Designing an antibody Fv against Gar1

The target is H/ACA RNA-protein complex protein Gar1 from a Methanomicrobia archaeon: MATKGKRLGTVLHVLNDQVIVRSGKLNIKRVLNATVVTAEKQQIGTVYDVFGPVGHPYVSIKVFASVKREELPQMTVFLR

The starting Fv, numbered sequentially along each chain, is: VH: EVKLQESGPSLVKPSQTLSLTCSVTGDGVNSPVNSWIRQFPGNRLEYMGFVLTNGETHYNPSLKSRISITRDTSKNQYYLDLNSVTTEDTAVYYCANGVPGYWGQGTTVTVSS VL: DIELTQSPATLSVTPGNSVSISCRASQSSTDDGGRDRVFWYQQKSHESPRLLIKYLDRLVSGIPSRFSGSGSGTDFTLSINSVETEDLAVYFCQQTDNEGRTFGGGTKLEIK

Here is the predicted structure of the unmutated complex.
Amino acid sequence: MATKGKRLGTVLHVLNDQVIVRSGKLNIKRVLNATVVTAEKQQIGTVYDVFGPVGHPYVSIKVFASVKREELPQMTVFLR
Amino acid sequence: EVKLQESGPSLVKPSQTLSLTCSVTGDGVNSPVNSWIRQFPGNRLEYMGFVLTNGETHYNPSLKSRISITRDTSKNQYYLDLNSVTTEDTAVYYCANGVPGYWGQGTTVTVSS
Amino acid sequence: DIELTQSPATLSVTPGNSVSISCRASQSSTDDGGRDRVFWYQQKSHESPRLLIKYLDRLVSGIPSRFSGSGSGTDFTLSINSVETEDLAVYFCQQTDNEGRTFGGGTKLEIK
Repeated sequence: MATKGKRLGTVLHVLNDQVIVRSGKLNIKRVLNATVVTAEKQQIGTVYDVFGPVGHPYVSIKVFASVKREELPQMTVFLR
Repeated sequence: EVKLQESGPSLVKPSQTLSLTCSVTGDGVNSPVNSWIRQFPGNRLEYMGFVLTNGETHYNPSLKSRISITRDTSKNQYYLDLNSVTTEDTAVYYCANGVPGYWGQGTTVTVSS
Repeated sequence: DIELTQSPATLSVTPGNSVSISCRASQSSTDDGGRDRVFWYQQKSHESPRLLIKYLDRLVSGIPSRFSGSGSGTDFTLSINSVETEDLAVYFCQQTDNEGRTFGGGTKLEIK
């Protein structure tokens, strides 16, 4: 287990090519445009926006076209 | 291209509930985030809150006792209810999709007796 | 609880010159590793606001590169390099914290 990604949060829901994750505190400089992966290291997309309360933000992820988006709700996702 | 259109009454009496609808149409992706922002006479902007497509909301604390933002995903519509309005609620009301995202044209609401 | 003070209230400039618009927060936002949730909007007459800059210094796709954002702590700046006549507008800053979202009062940019 070489590199362990930081847990971003759990996928709340999906709309089209975006998913929303509820997260804990984030470092915006490190998170924006970061690649997001599943626990199995599958790349699912990149962080697009961060909004809501600073201590418990919502994170919008633009999902890659190849990803089966209907499988994402309730998954825990990580920053690569 | 995503298009947003606000609709509702242009005149509301004090103490009543202001109810507005945001209709989202057009090509492209709807963001799961819809928000309401208002602009008072004199240009001051106030962020009112948002709703996610799953129904979760976050409201400006100054409005939390009076505001409700809801949605009907089957109609691609989002709603603002602001209770117990006063003349200080007179503003242009915008809906927006995404954060920051697409903005509607705005609808002017006057609160007057 | 953050109040944002923009200055100047009005700014008049000859096309081709550069300007800076200041936005000052009454207190620092909650720190999460240096993040600054500062946004800048442009609003032309009879139009809705348009986002120019997100997260302090990230230019939105499609916005001219003559616009830039900078700052830290409580002091933030929107810079417009070589102003063009279409830049006539009111400009707003916005900052987010755990308690809410605050807009500045606006700066009107006039073209001489």

All structures and binding effects here come from computation, not experiment.

1. What does VH p.Glu56Asp do in CDR-H2? The mutant is predicted to bind better and becomes the best design so far. Glu56 hydrogen-bonds to target Tyr58, whereas the shorter Asp only grazes target Leu12 and Tyr58. These contacts do not explain the gain.

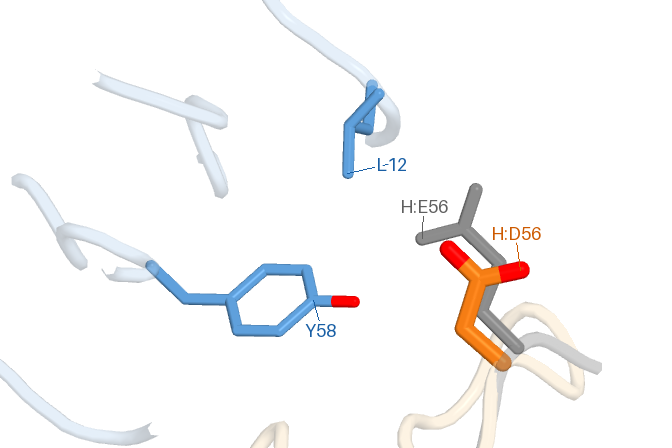
VH p.Glu56Asp beside target Leu12 and Tyr58, with the old side chain gray, the new one orange and target residues blue. These views use one predicted model apiece and draw its polar contacts as dashes; the description keeps to bonds found in a majority of the models.

2. How does VL p.Tyr55Val fare with VL p.Glu99His? The calculation strongly disfavors the pair, which is dropped. In CDR-L2, Tyr55 lies against target Ile28 and Leu32 and hydrogen-bonds to target Asp49 and the Val50 backbone; Glu99 has no steady contact. The mutant cannot be placed reliably, plausibly because Val lacks tyrosine's reach and hydroxyl.

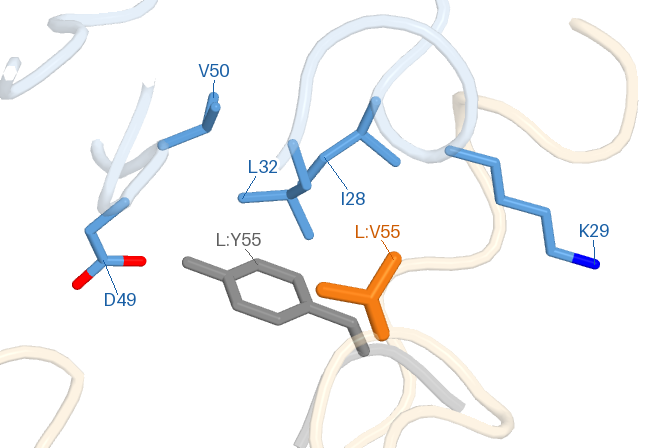
VL p.Tyr55Val with target Ile28, Lys29, Leu32, Asp49 and Val50.

3. What follows from VH p.Thr53Ser plus VL p.Asp36Tyr? Superior by the score, this mutant becomes the best design so far. Ser53 keeps the hydrogen bond to target His13, packing there instead of on target Leu15. In CDR-L1, Tyr36 meets target Ile28 and Lys29 as Asp did. Its ring may cover their hydrocarbon portions better, but neither substitution is tested alone.

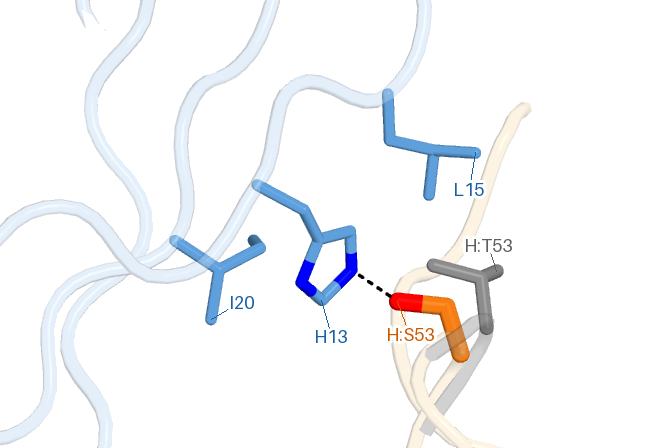
VH p.Thr53Ser with target His13, Leu15 and Ile20.

4. Do VH p.Ser31Asn and VL p.Asp32Ser matter? They are predicted to be harmless but no help, and are not kept. Either residue at VH 31 just brushes target Leu15. Ser32 gives up faint contacts with target Leu26 and Asn27, and VH Val99 leaves target Phi51's ring.

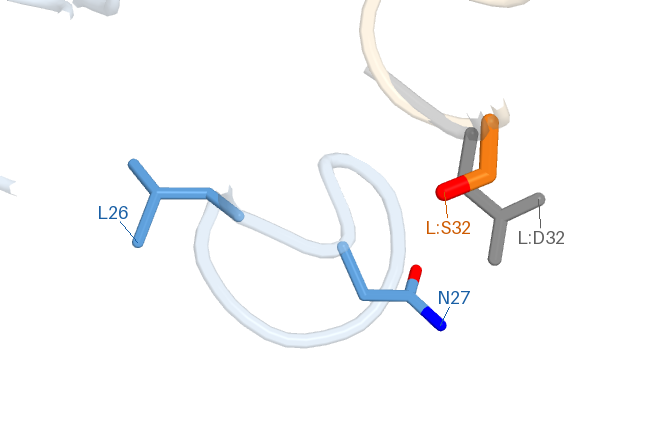
VL p.Asp32Ser with target Leu26 and Asn27.

5. What about VH p.Asn54Gln with VL p.Tyr55Leu? Predicted binding is far worse, so both are discarded. Gln54 still rests on target His13, but Leu55 loses both hydrogen bonds and only skims target Leu32 and Val50. VH Asp56 and His58 also lose bonds to target Tyr58. Alongside the Val result, this suggests that hydrophobicity alone cannot replace Tyr55.

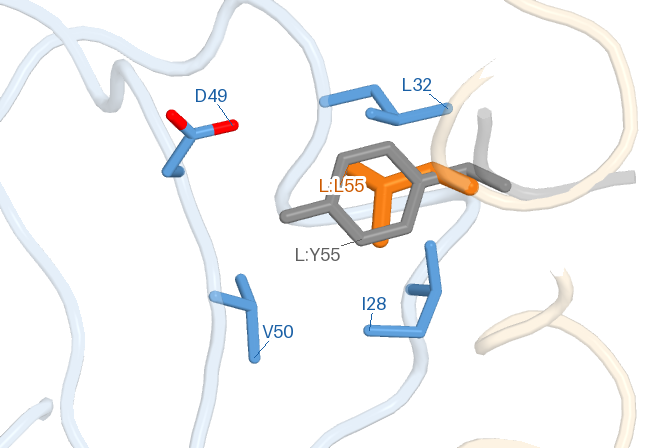
VL p.Tyr55Leu with target Ile28, Leu32, Asp49 and Val50.

6. What happens with VH p.Leu52Trp and VL p.Gly33Ile? The pair is predicted to be very harmful and is rejected. Leu52 nestles against target Phe51 and Tyr58, while Gly33 sits lightly by target Leu26, Ile28 and Val54. No dependable binding geometry emerges; either larger side chain could be crowding the interface.

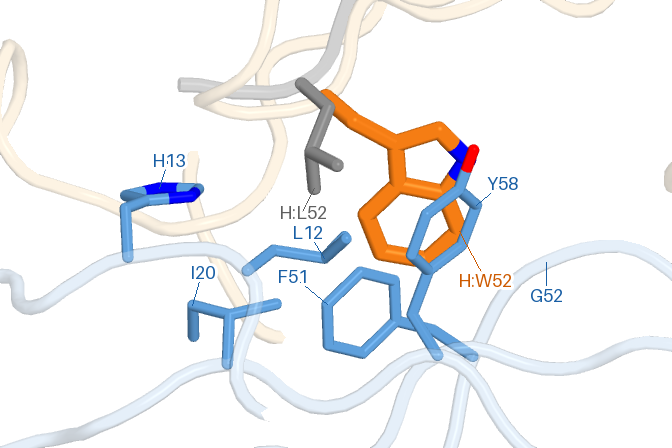
VH p.Leu52Trp, overlaid on the earlier design's pose, with target Leu12, His13, Ile20, Phe51, Gly52 and Tyr58.

7. How do VL p.Val38Phe and p.Asn98Asp compare? The calculation favors this mutant, now the best design so far. Neither residue at VL 38 steadily touches the target. In CDR-L3, Asp98 retains backbone hydrogen bonds to target Val54 and Gly55, though not the Val54 packing. VH Leu52 gains target His13 and Ile20, and VL Arg37 trades a target Pro53 backbone bond for Val50 packing. The benefit may be indirect and belongs to the pair.

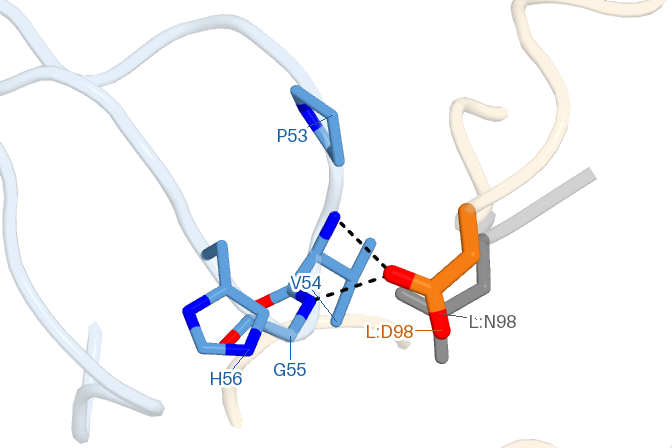
VL p.Asn98Asp with target Pro53, Val54, Gly55 and His56.

8. What if VH p.Ser31Asn accompanies VL p.Asp97Ser? The mutant is inferior by the score and is set aside. Both positions touch the target only lightly, before and after. Losses elsewhere, including the salt bridge from VL Asp57 to target Lys29, may matter more. Asn31 appeared harmless earlier, which tentatively implicates Ser97.

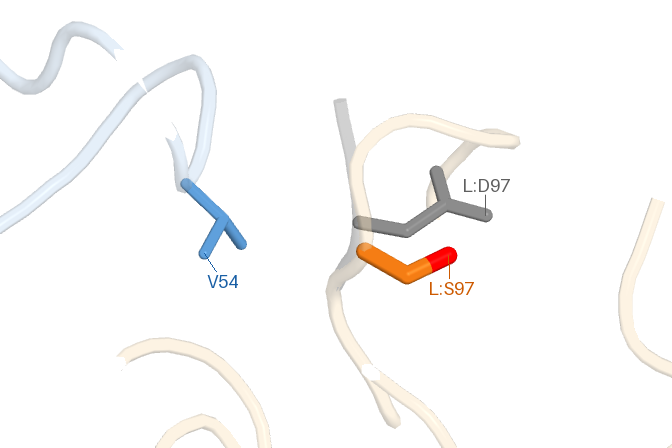
VL p.Asp97Ser with target Val54.

9. What comes of VH p.Asn30His and p.Ser53Ile? They are predicted to bind worse and are not retained. In CDR-H1, Asn30 hydrogen-bonds to target Asn16 and, through backbone, to target Gln18; His makes only glancing contact. Ile53 touches target His13 but has no hydroxyl to bond with it. Small polar residues seem better suited here.

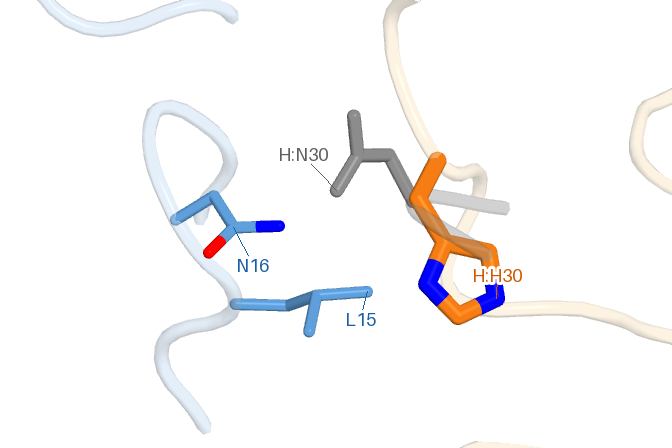
VH p.Asn30His with target Leu15 and Asn16.

10. What is the effect of VH p.Pro32Arg alone? It is strongly disfavored by the calculation, so Pro stays. This CDR-H1 proline sits against target Leu15, Ile20 and Phe51, and the mutant has no trustworthy docked structure. A long, charged side chain probably suits that hydrophobic patch poorly, and the loop may also miss proline's rigidity.

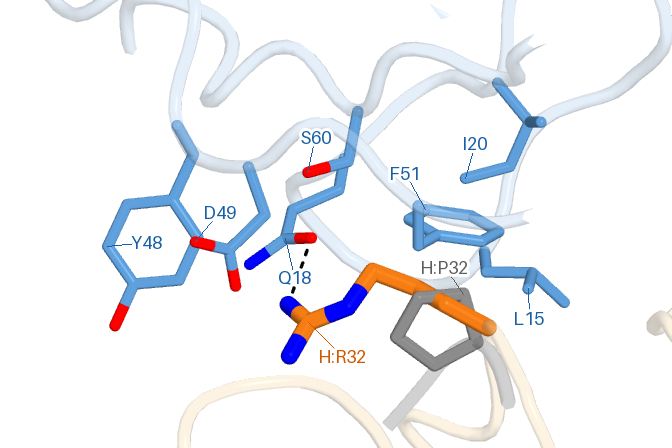
VH p.Pro32Arg with target Leu15, Gln18, Ile20, Tyr48, Asp49, Phe51 and Ser60.

11. How does VH p.Asn30Arg do with VL p.Arg37Lys? Far inferior by the score, the mutant is abandoned. Arg30 keeps the backbone bond to target Gln18 but loses Asn16. Lys37 still bonds to the target Gly52 backbone, yet shifts from target Val50 and Phe51 to Val54. VH Leu52 also loses packing. Preserving charge at VL 37 does not preserve its contacts, though either substitution could be responsible.

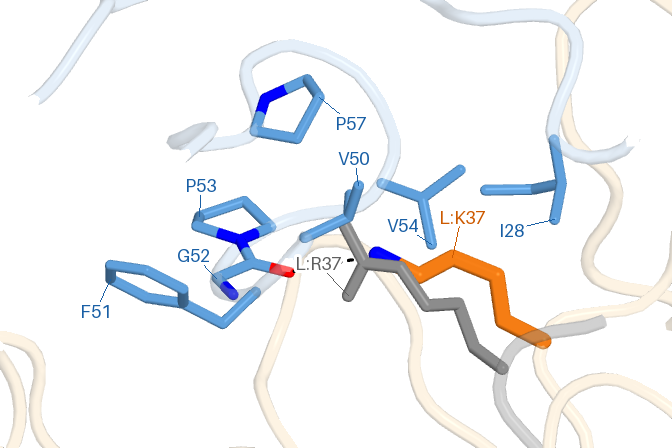
VL p.Arg37Lys with target Ile28, Val50, Phe51, Gly52, Pro53, Val54 and Pro57.

12. What do VH p.Asp56Leu and p.His58Tyr bring? The mutant is predicted to bind much worse and goes no further. In the best design so far, both positions hydrogen-bond to target Tyr58, and His58 also lies against it and target Pro53. Leu56 offers only packing, while the new VH tyrosine makes no lasting contact. The target's hydroxyl apparently needs well-placed polar partners.

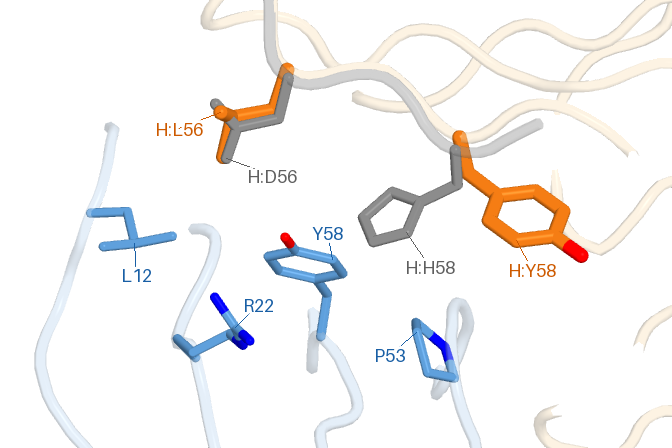
VH p.His58Tyr and p.Asp56Leu with target Leu12, Arg22, Pro53 and Tyr58.

13. Does VL p.Gly33Ala change anything? The score is essentially unchanged, and Gly stays. Ala exchanges a backbone-to-backbone hydrogen bond with target Leu26 for contact with target Lys25. A methyl group seems tolerable, even though the VL Asp57 salt bridge disappears.

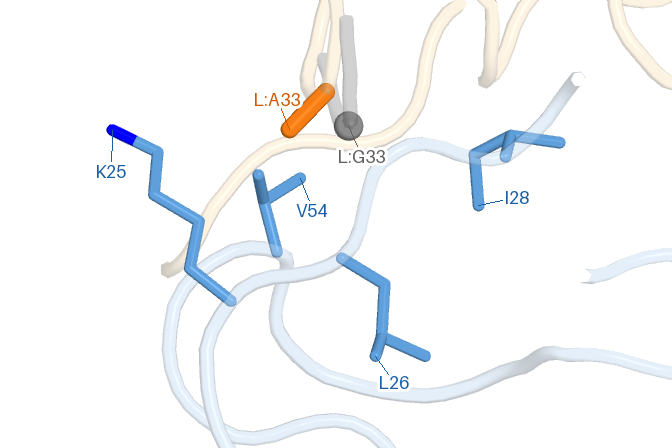
VL p.Gly33Ala with target Lys25, Leu26, Ile28 and Val54.

14. What results from VH p.Phe50Asn with p.Leu52Asp? The prediction is severe harm, and neither is kept. Phe50 covers target Gly52 and Tyr58, while Leu52 spans target His13, Ile20, Phe51 and Tyr58. The mutant finds no convincing pose, probably because burying polar groups against this largely hydrophobic surface is costly.

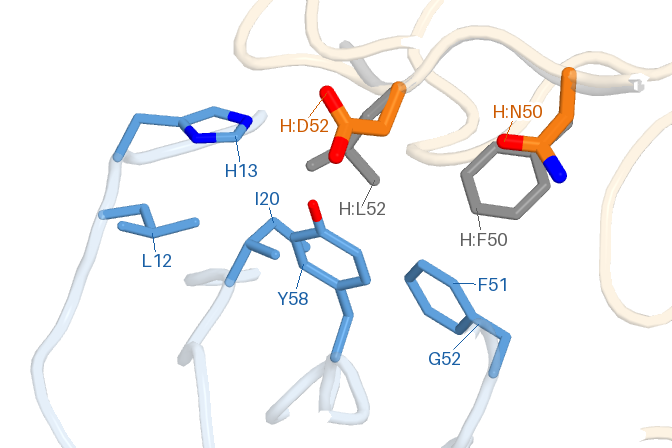
VH p.Leu52Asp and p.Phe50Asn, overlaid on the earlier design's pose, with target Leu12, His13, Ile20, Phe51, Gly52 and Tyr58.

15. How do VH p.Ser31Val and VL p.Gly33Asp perform? The calculation disfavors them, and they are dropped. Val31 remains marginal beside target Leu15. Asp33 swaps the target Leu26 bond for one to the Asn27 backbone, while VH Asn30, Pro32 and Leu52 each lose contact. Together with the Ile and Ala mutants, this hints that VL 33 should stay small.

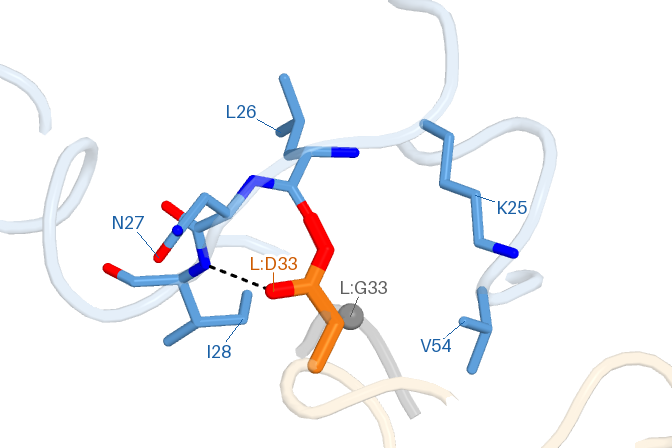
VL p.Gly33Asp with target Lys25, Leu26, Asn27, Ile28 and Val54.

16. What about VH p.Val99Met with VL p.Arg37Gly? The mutant is predicted to bind worse and is rejected. In CDR-H3, Met99 reaches target Val50 and Phe51, where Val touched target Asp49. Gly37 surrenders all of arginine's contacts, and VL Tyr36 moves onto target Val50 and Phe51. These neighbors may partly compensate for the missing side chain.

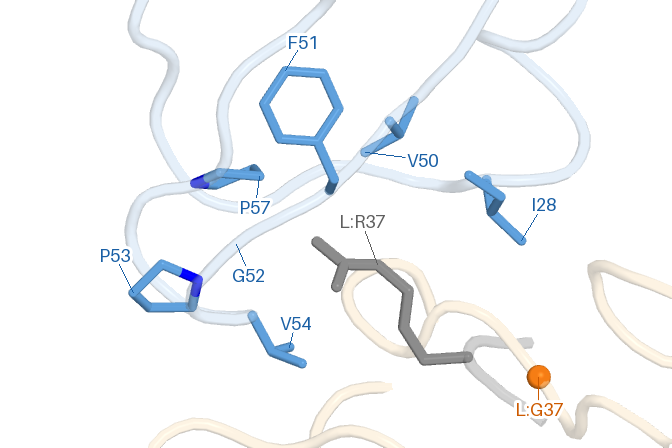
VL p.Arg37Gly with target Ile28, Val50, Phe51, Gly52, Pro53, Val54 and Pro57.

17. Where do VH p.Asn54Phe and VL p.Asp32Ser lead? The pair is inferior by the score and is not adopted. Phe54 adds target Leu12 and Ile20 to its His13 contact, but VH Leu52 loses His13 and Ile20, suggesting competition for one surface. Ser32 also forfeits the hydrogen bond that Asp now makes to target Asn27, so the cause is uncertain.

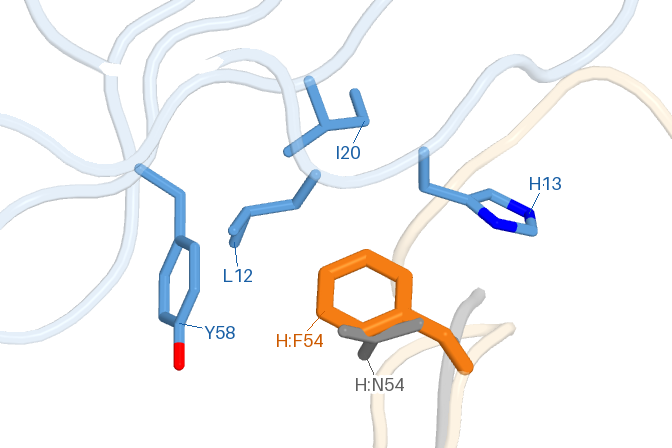
VH p.Asn54Phe with target Leu12, His13, Ile20 and Tyr58.

The overall best is mutant 7, carrying VH p.Thr53Ser and p.Glu56Asp with VL p.Asp36Tyr, p.Val38Phe and p.Asn98Asp. Its interface is modelled with confidence, and it is predicted to bind far better than the starting Fv.

Its sequence is: VH: EVKLQESGPSLVKPSQTLSLTCSVTGDGVNSPVNSWIRQFPGNRLEYMGFVLSNGDTHYNPSLKSRISITRDTSKNQYYLDLNSVTTEDTAVYYCANGVPGYWGQGTTVTVSS VL: DIELTQSPATLSVTPGNSVSISCRASQSSTDDGGRYRFFWYQQKSHESPRLLIKYLDRLVSGIPSRFSGSGSGTDFTLSINSVETEDLAVYFCQQTDDEGRTFGGGTKLEIK

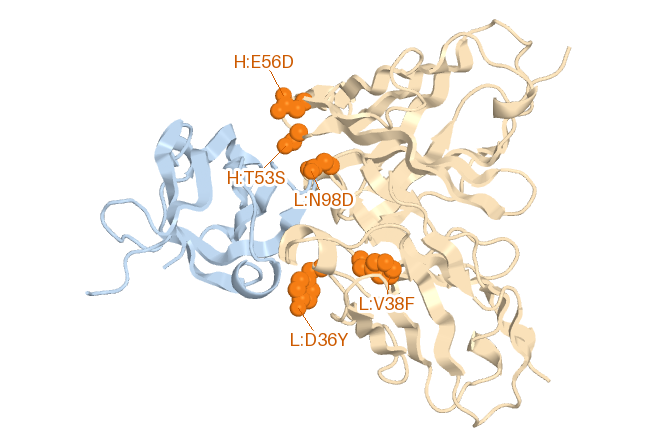
The final complex, with the target pale blue, the binder pale orange and side chains that differ from the start as orange spheres.

The predictions favor closely fitting hydrophobic residues, VH Pro32, Phe50 and Leu52, over target Leu15, Ile20, Phe51 and Tyr58. Around them they favor compact polar groups: VH Asn30 for target Asn16, VH Ser53 for target His13, and VH Asp56 and His58 for target Tyr58. VL Tyr55 supplies a ring for target Ile28 and Leu32 and a hydroxyl for target Asp49, with VL Tyr36 covering target Ile28 and Lys29. VL Arg37 and Asp98 engage the backbone at target Gly52, Val54 and Gly55.

The calculations argue against charge in the hydrophobic center, aliphatic replacements for VL Tyr55 or the hydrogen-bonding CDR-H2 residues, loss of VL Arg37, and extra bulk at VH 52, VH 54 or VL 33. Most of these warnings rest on paired substitutions; only the predicted harm of VH p.Pro32Arg is isolated.